User: The target is the DUF7709 domain-containing protein.

Target sequence: MTFKSNNPELAQANQKVVAEGEYLPEVQLKDGSRVQTGTVATMLVNIQRYNAGERGGVEQELQLAIPTLVKVGLFDLFQVDEWISGSNLGRRYVGLCAQAYFRDSEK

Starting minibinder: SRALERALRRVVKEAERYEKEGDPAGMERLIDEIAEIHDKVESILEFNAIMIALLQERLAENN

Predicted starting complex, target first:
């Protein structure tokens, strides 16, 4: 049986955190939704890249991860305000993306 | 691995304690600890599976 990814762009972004040829599956949460594994690790890598001065693709990958990070409860553990108020630039960027995501979802 | 799960669970529980008690160490120190664990793991797949599981346990307990 062949699994289709619900988020192929995120799956591709997350491939960089595993060895060449390894596969990152999706997992099903208790509410029935599916999330791409590797997303927390990829966020950590991209925060490091952002802090090293990388922009463009790094920003796109961080933004791409936000809906999944929300679904898994990352921003329930670490509140968005805390990400934004800190001194780590990459973590602040993640917080700003999450804030925009929540604002856009309030309709 | 059980050692990886215990290390990540400790940090998640500390973050929960921080949120409840107002520990001034803050989010940044705890994310630094998660990043240090990430840097040392042999299996990134296992790291992510454990993180997702712990975060989902927390959501279920708090809702």
């Amino acid at each position: 049986m062949t699994f289709k990814s619900n988020n192929p762009e995120l799956a591709q972004a997350n491939q960089k955190v595993v060895a060449e040829g390894e596969y990152l599956p999706e997992v099903q949460l208790k509410d029935g939704s599916r999330v791409q594994t590797g997303t927390v690790a990829t966020m950590l890598v991209n925060i490091q890249r952002y802090n090293a001065g990388e922009r463009g693709g790094v920003e796109q990958e961080l933004q791409l991860a936000i809906p999944t990070l929300v679904k898994v409860g990352l921003f329930d553990l670490f509140q968005v305000d805390e990400w934004i108020s800190g001194s780590n630039l990459g973590r602040r960027y993640v917080g700003l993306c999450a804030q925009a995501y929540f604002r856009d979802s309030e309709k | 691995s059980r050692a990886l799960e215990r290390a990540l669970r400790r940090v998640v529980k500390e973050a929960e304690r921080y949120e409840k008690e107002g520990d001034p160490a803050g989010m940044e120190r705890l994310i630094d600890e998660i990043a240090e664990i990430h840097d040392k793991v042999e299996s990134i797949l296992e790291f992510n599976a454990i993180m997702i599981a712990l975060l989902q346990e927390r959501l279920a307990e708090n809702n």

Expert: All structures and outcomes here are computed predictions, with no experimental test behind them.

User: Give a verdict on leucine in place of the binder's Glu19 plus methionine in place of Ile31: tighter, looser, or the same binding?

Expert: Tighter, by prediction. Leu19 trades glutamate's hydrogen bond to target Gln79 for packing against it. Met31 keeps isoleucine's contacts with target Phe78, Trp83 and Arg91, and adds a backbone hydrogen bond to that arginine. Flexible methionine may fit this aromatic patch better, but neither mutation is isolated. This candidate becomes the reference, on which further mutations are made and judged.

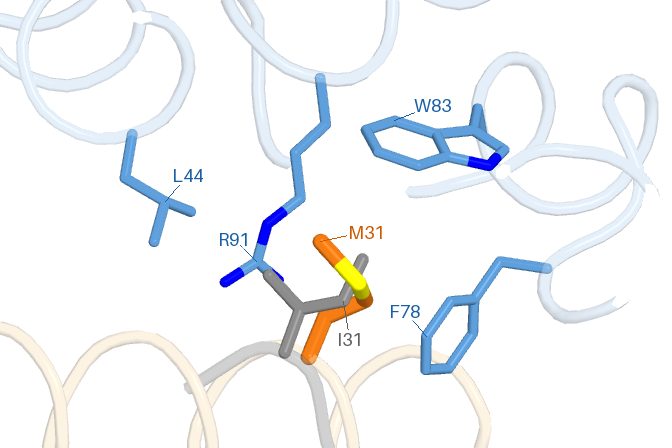
Methionine (orange) in place of Ile31 (gray), with target Phe78, Trp83 and Arg91 in blue. Each close-up shows one of several predicted models, with close polar atoms joined by dashes; some don't hold up in repeat predictions, and the text doesn't count them.

User: Summarise the binding consequence of serine in place of Asp32.

Expert: Reduced binding is predicted. The salt bridge to target Arg91 becomes a hydrogen bond, and binder Met31 loses its backbone bond to that arginine. A negative charge probably holds it better, and Asp32 stays.

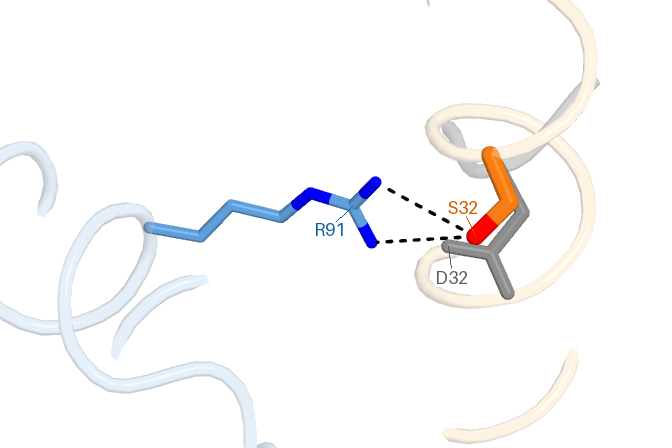
Serine in place of Asp32, beside target Arg91.

User: Verdict on lysine in place of Leu45 with leucine in place of Phe47?

Expert: Strongly detrimental, as modelled. In the reference, Leu45 touches target Leu24, and Phe47 rests against target Ala41 and Leu44. The candidate has no reliable bound structure, so lost hydrophobic packing is only an inference, and either mutation could be responsible. Neither is kept.

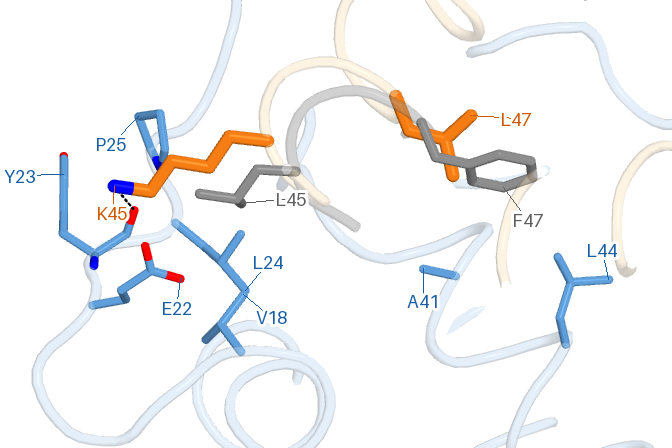
Lysine in place of Leu45 and leucine in place of Phe47, near target Leu24, Ala41 and Leu44.

User: Suppose someone puts just isoleucine in place of Phe47. Is that an upgrade?

Expert: No, a large predicted downgrade. Again the binder cannot be placed with confidence. Branched isoleucine may be unable to cover target Ala41 and Leu44 as the flat ring does. Phe47 stays.

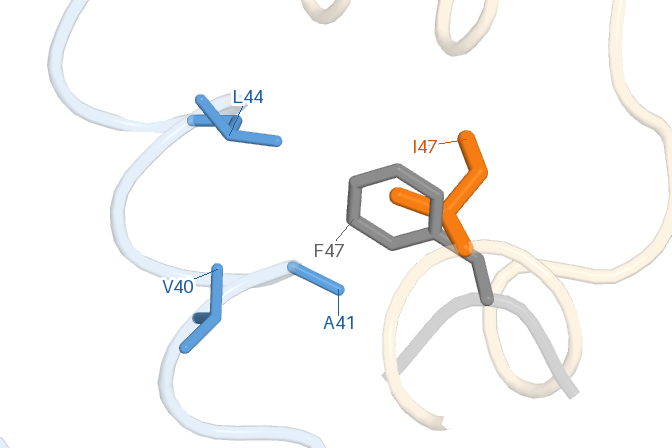
Isoleucine in place of Phe47, with target Val40, Ala41 and Leu44.

User: Methionine in place of Glu28: tighter, looser, or the same?

Expert: About the same, by prediction. Glutamate touches target Gly86, whereas methionine meets target Glu82, Trp83 and Arg91 and bonds to the arginine through its backbone. Binder Met31 loses its own such bond, and binder Leu45 leaves target Leu24, so gains and losses may cancel. The reference stands.

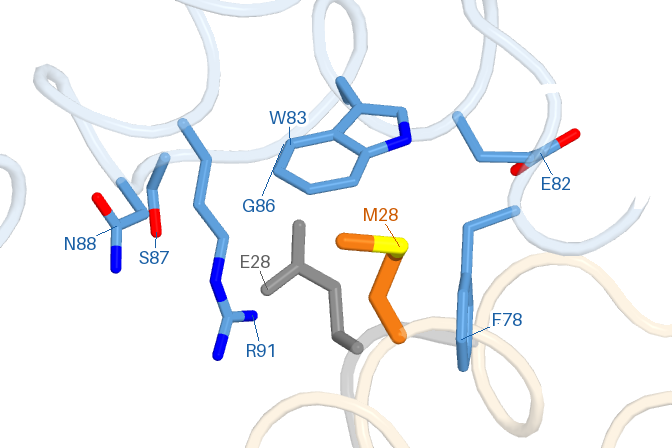
Methionine in place of Glu28, among target Glu82, Trp83, Gly86 and Arg91.

User: What is the binding consequence of isoleucine in place of Val12?

Expert: Essentially unaltered binding is expected. Both side chains lean on target Leu77, and the extra carbon finds no new partner. Val12 remains.

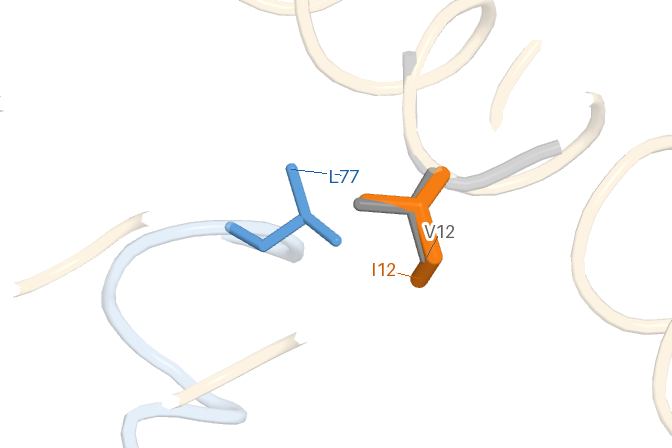
Isoleucine in place of Val12, next to target Leu77.

User: Verdict on lysine in place of Met27 with aspartate in place of Ala60?

Expert: Highly detrimental in the prediction. Met27 lies against target Phe78 and Glu82, and Ala60 against target Lys30, but their replacements cannot be located reliably. Although the new charges look complementary, crowding a lysine against the aromatic ring might cost more than they offer. The individual effects are unresolved, and both mutations are dropped.

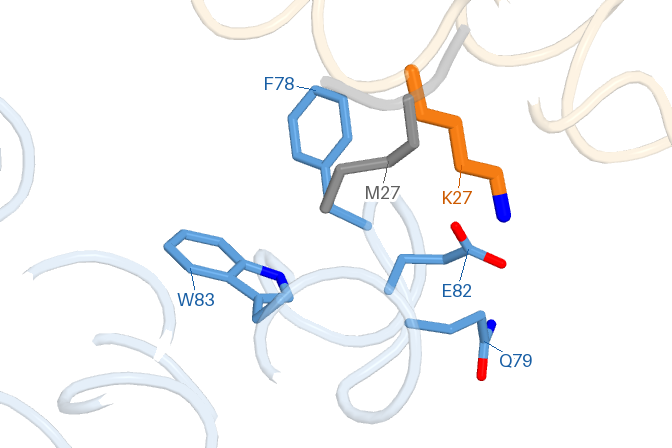
Lysine in place of Met27, near target Phe78 and Glu82.

User: Would tyrosine in place of Leu55 be an upgrade?

Expert: No, a severe downgrade is predicted. Leucine nestles among target Val72, Gly73, Leu74 and Leu77. No trustworthy complex emerges with tyrosine, whose larger, polar-tipped ring plausibly does not fit this hydrophobic site. Leu55 stays.

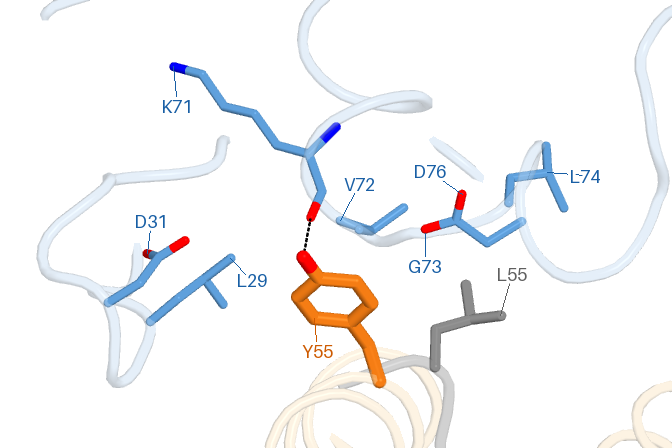
Tyrosine in place of Leu55, with target Val72, Gly73 and Leu74.

User: Aspartate in place of Ala35: tighter, looser, or the same?

Expert: Much the same, as computed. Alanine only grazes target Arg91, while aspartate forms a salt bridge with it. Binder Leu45 also loses contact with target Leu24. Since binder Asp32 already pairs with the arginine, another acid may add little. The mutation is not kept.

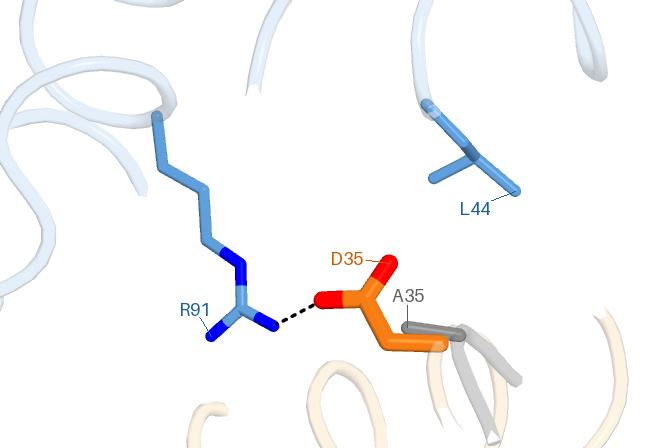
Aspartate in place of Ala35, near target Leu44 and Arg91.

User: Summarise the effect of tryptophan in place of Arg58.

Expert: Predicted binding is about unaltered. Arginine hydrogen-bonds to the backbone of target Asp76 and touches target Leu77, while tryptophan lies against both without the bond. That looks like an even trade, and the reference is unchanged.

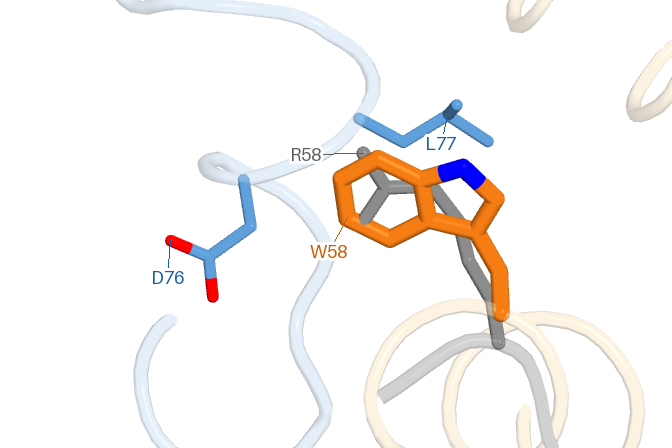
Tryptophan in place of Arg58, beside target Asp76 and Leu77.

User: Verdict on tyrosine in place of Ala15, valine in place of His38 and arginine in place of Ile52?

Expert: Detrimental, by prediction. Tyr15 keeps alanine's partners, target Leu77 and Phe78. Val38 retains target Leu44 but loses Ala41, and Arg52 leaves target Val72 for Val27 and Leu29. Binder Leu19 also parts from target Gln79. Thinner packing or a charge among hydrophobic residues could be responsible. None of these carries forward.

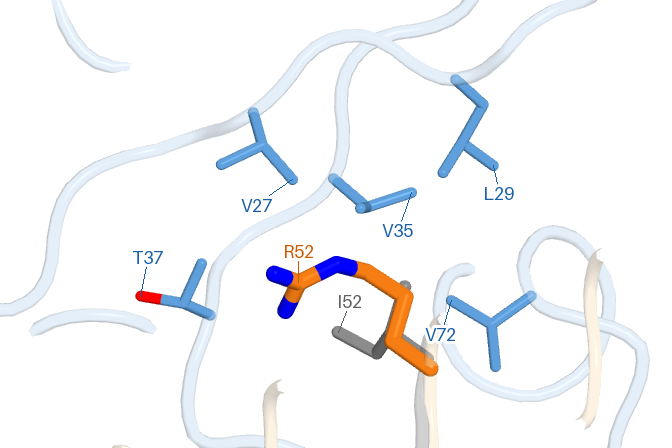
Arginine in place of Ile52, with target Val27, Leu29 and Val72.

User: Suppose proline goes in place of Ile44. Is that an upgrade?

Expert: Yes, a large predicted upgrade. Both residues touch target Val17, and binder Leu45 loses target Leu24, so the contacts do not explain it. Position 44 lies near the start of the binder's third helix, where proline's rigid ring may steady the backbone. This candidate is the new reference.

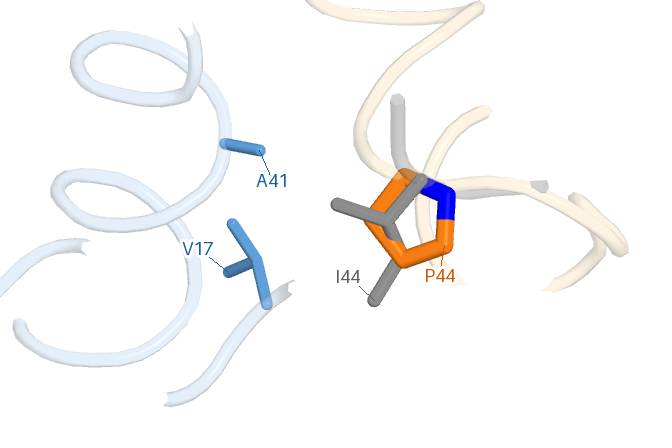
Proline in place of Ile44, near target Val17 and Ala41.

User: Methionine in place of Leu55: tighter, looser, or the same?

Expert: Looser, as modelled. Methionine keeps target Val72 and Leu74 but gives up Gly73 and Leu77, and binder Met51 loses target Val40. Leucine's branched shape seems to matter as well as its hydrophobicity, and it stays.

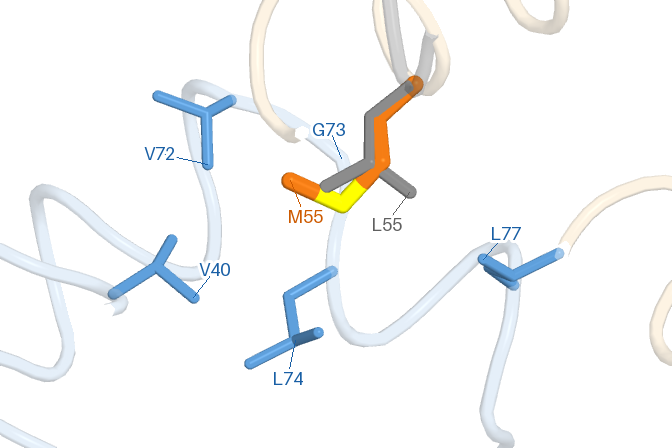
Methionine in place of Leu55, among target Val72, Gly73, Leu74 and Leu77.

User: Summarise the consequence of tyrosine in place of Met31, asparagine in place of Leu45 and serine in place of Leu55.

Expert: Greatly reduced binding is predicted. Tyr31 keeps methionine's packing partners but loses the backbone bond to target Arg91. Asn45 merely brushes target Val18 and Thr37, where leucine sits closely, and Ser55 retains only target Gly73. Contacts shift elsewhere too: binder Glu28 gains a salt bridge to target Arg91, while binder Phe47 loses target Ala41. Removing the leucines' hydrophobic surface is a likely cause, though no mutation is isolated. The reference stands.

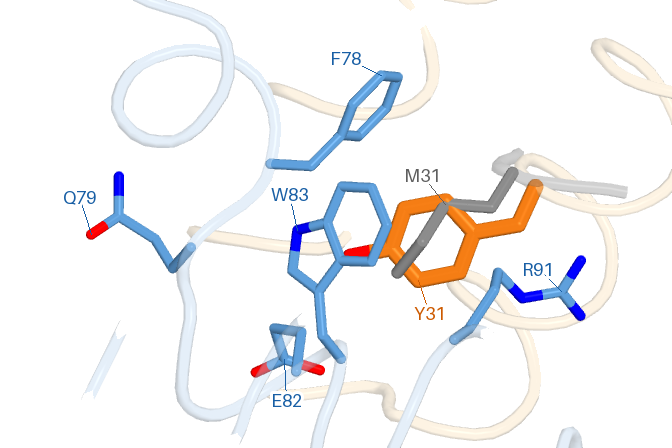
Tyrosine in place of Met31, with target Phe78, Glu82, Trp83 and Arg91.

User: Verdict on tryptophan in place of Gln56?

Expert: Detrimental, the prediction says. Glutamine touches target Leu29 and hydrogen-bonds to the target backbone at Lys30, Lys71 and Val72. Tryptophan rests on target Leu29 and Lys30 without those bonds, and binder Leu55 and Leu59 lose some packing. Bulk apparently cannot replace the amide, so Gln56 remains.

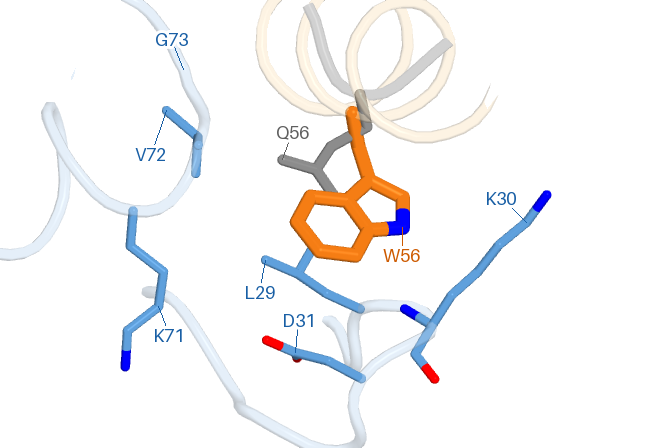
Tryptophan in place of Gln56, near target Leu29, Lys30, Lys71 and Val72.

User: Would methionine in place of Ala15, valine in place of Pro44 and glycine in place of Phe47 be an upgrade?

Expert: No, a major predicted downgrade. In the reference, Ala15 meets target Leu77 and Phe78, Pro44 meets target Val17, and Phe47 covers target Ala41 and Leu44. The candidate's contacts are too uncertain to describe. The result fits the other Phe47 replacements, and glycine tends to weaken helices, but the accompanying mutations may contribute. All are discarded.

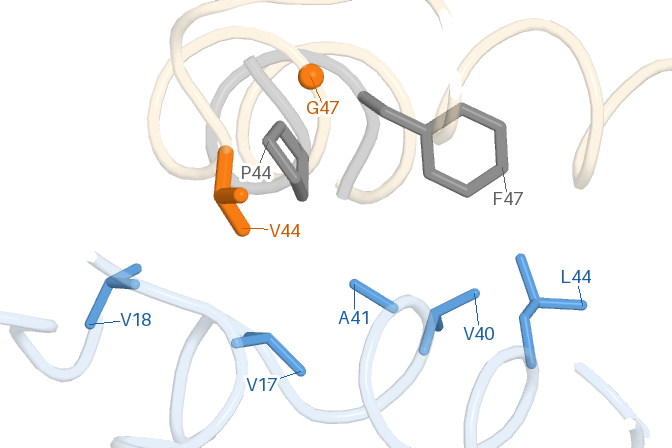
Valine in place of Pro44 and glycine in place of Phe47, with target Val17, Ala41 and Leu44.

User: Serine in place of Asn48: tighter, looser, or the same?

Expert: Tighter, by prediction. Asparagine touches target Gly38 and hydrogen-bonds to target Thr37 and the backbone of Thr39, Val40 and Ala41. Serine bonds to the target backbone at Thr37, Gly38, Val40 and Ala41, fitting against Gly38 and Ala41. Binder Ile52 also reaches target Thr37. A smaller polar group may let the helix settle closer. This becomes the reference.

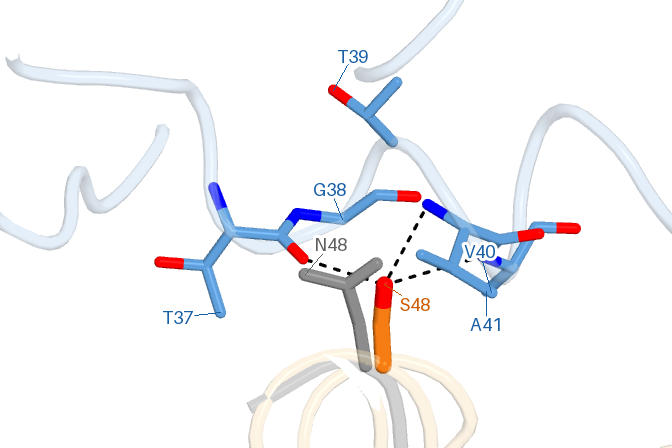
Serine in place of Asn48, beside target Thr37 through Ala41.

User: Summarise the consequence of serine in place of Pro24, alanine in place of Leu30 and tryptophan in place of Arg58.

Expert: Enhanced binding is predicted. Ser24 hydrogen-bonds to target Glu82, which proline scarcely reaches. Ala30, like leucine, only skims target Phe78. Trp58 keeps arginine's contact with target Leu77 and adds Asp76, while binder Leu19 takes over from binder Val12 against that leucine. The new bond may help, particularly as Trp58 alone is neutral in an earlier reference, but the credit cannot be assigned. All three are kept.

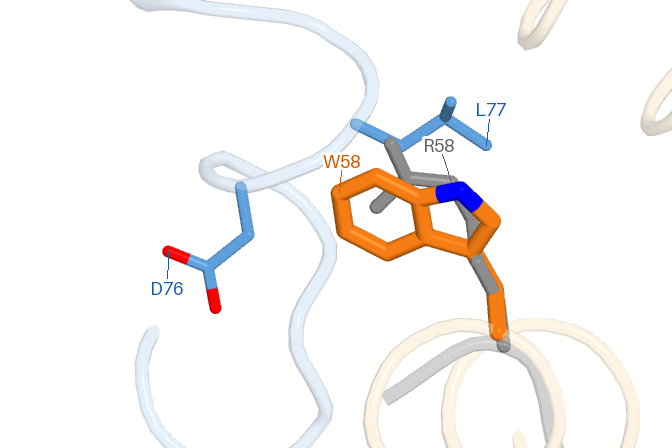
Tryptophan in place of Arg58, with target Asp76 and Leu77.

User: Which candidate ranks best overall?

Expert: That last one, which is predicted to bind far better than the start. It carries Leu19, Ser24, Ala30, Met31, Pro44, Ser48 and Trp58.

Its sequence: SRALERALRRVVKEAERYLKEGDSAGMERAMDEIAEIHDKVESPLEFSAIMIALLQEWLAENN

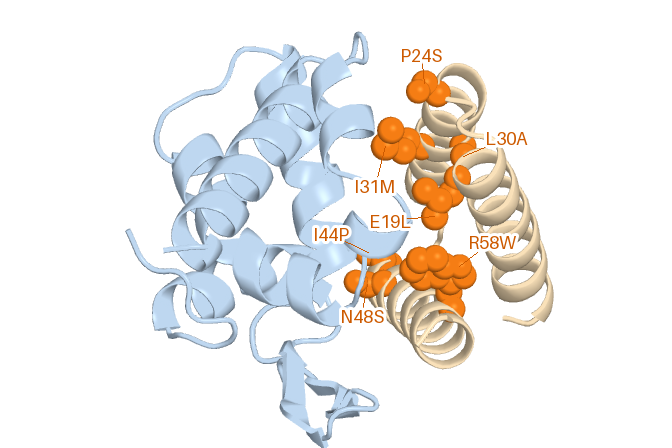
The whole final complex, with the target pale blue, the binder pale orange and side chains that differ from the start as orange spheres.

User: What does this target want from a binder?

Expert: The predictions favor closely fitted hydrophobic side chains along the binder's third helix: phenylalanine at 47 against target Leu44, and leucine at 55 among target Val72, Leu74 and Leu77. They also favor proline at 44, and polar groups that bond to the target backbone, namely a small serine at 48 and glutamine at 56.

On the second helix, they favor an acid at 32 facing target Arg91. Methionines at 27 and 31 against target Phe78 and serine at 24 beside target Glu82 also appear suitable, as do the binder's hydrophobic Leu19, Leu45 and Ile52, though that evidence comes from combined mutations.

They argue against removing the ring at 47, reshaping Leu55, losing the charge at 32 or exchanging the hydrogen bonds at 56 for bulk. Less certainly, they disfavor charges at binder positions 27, 45 and 52.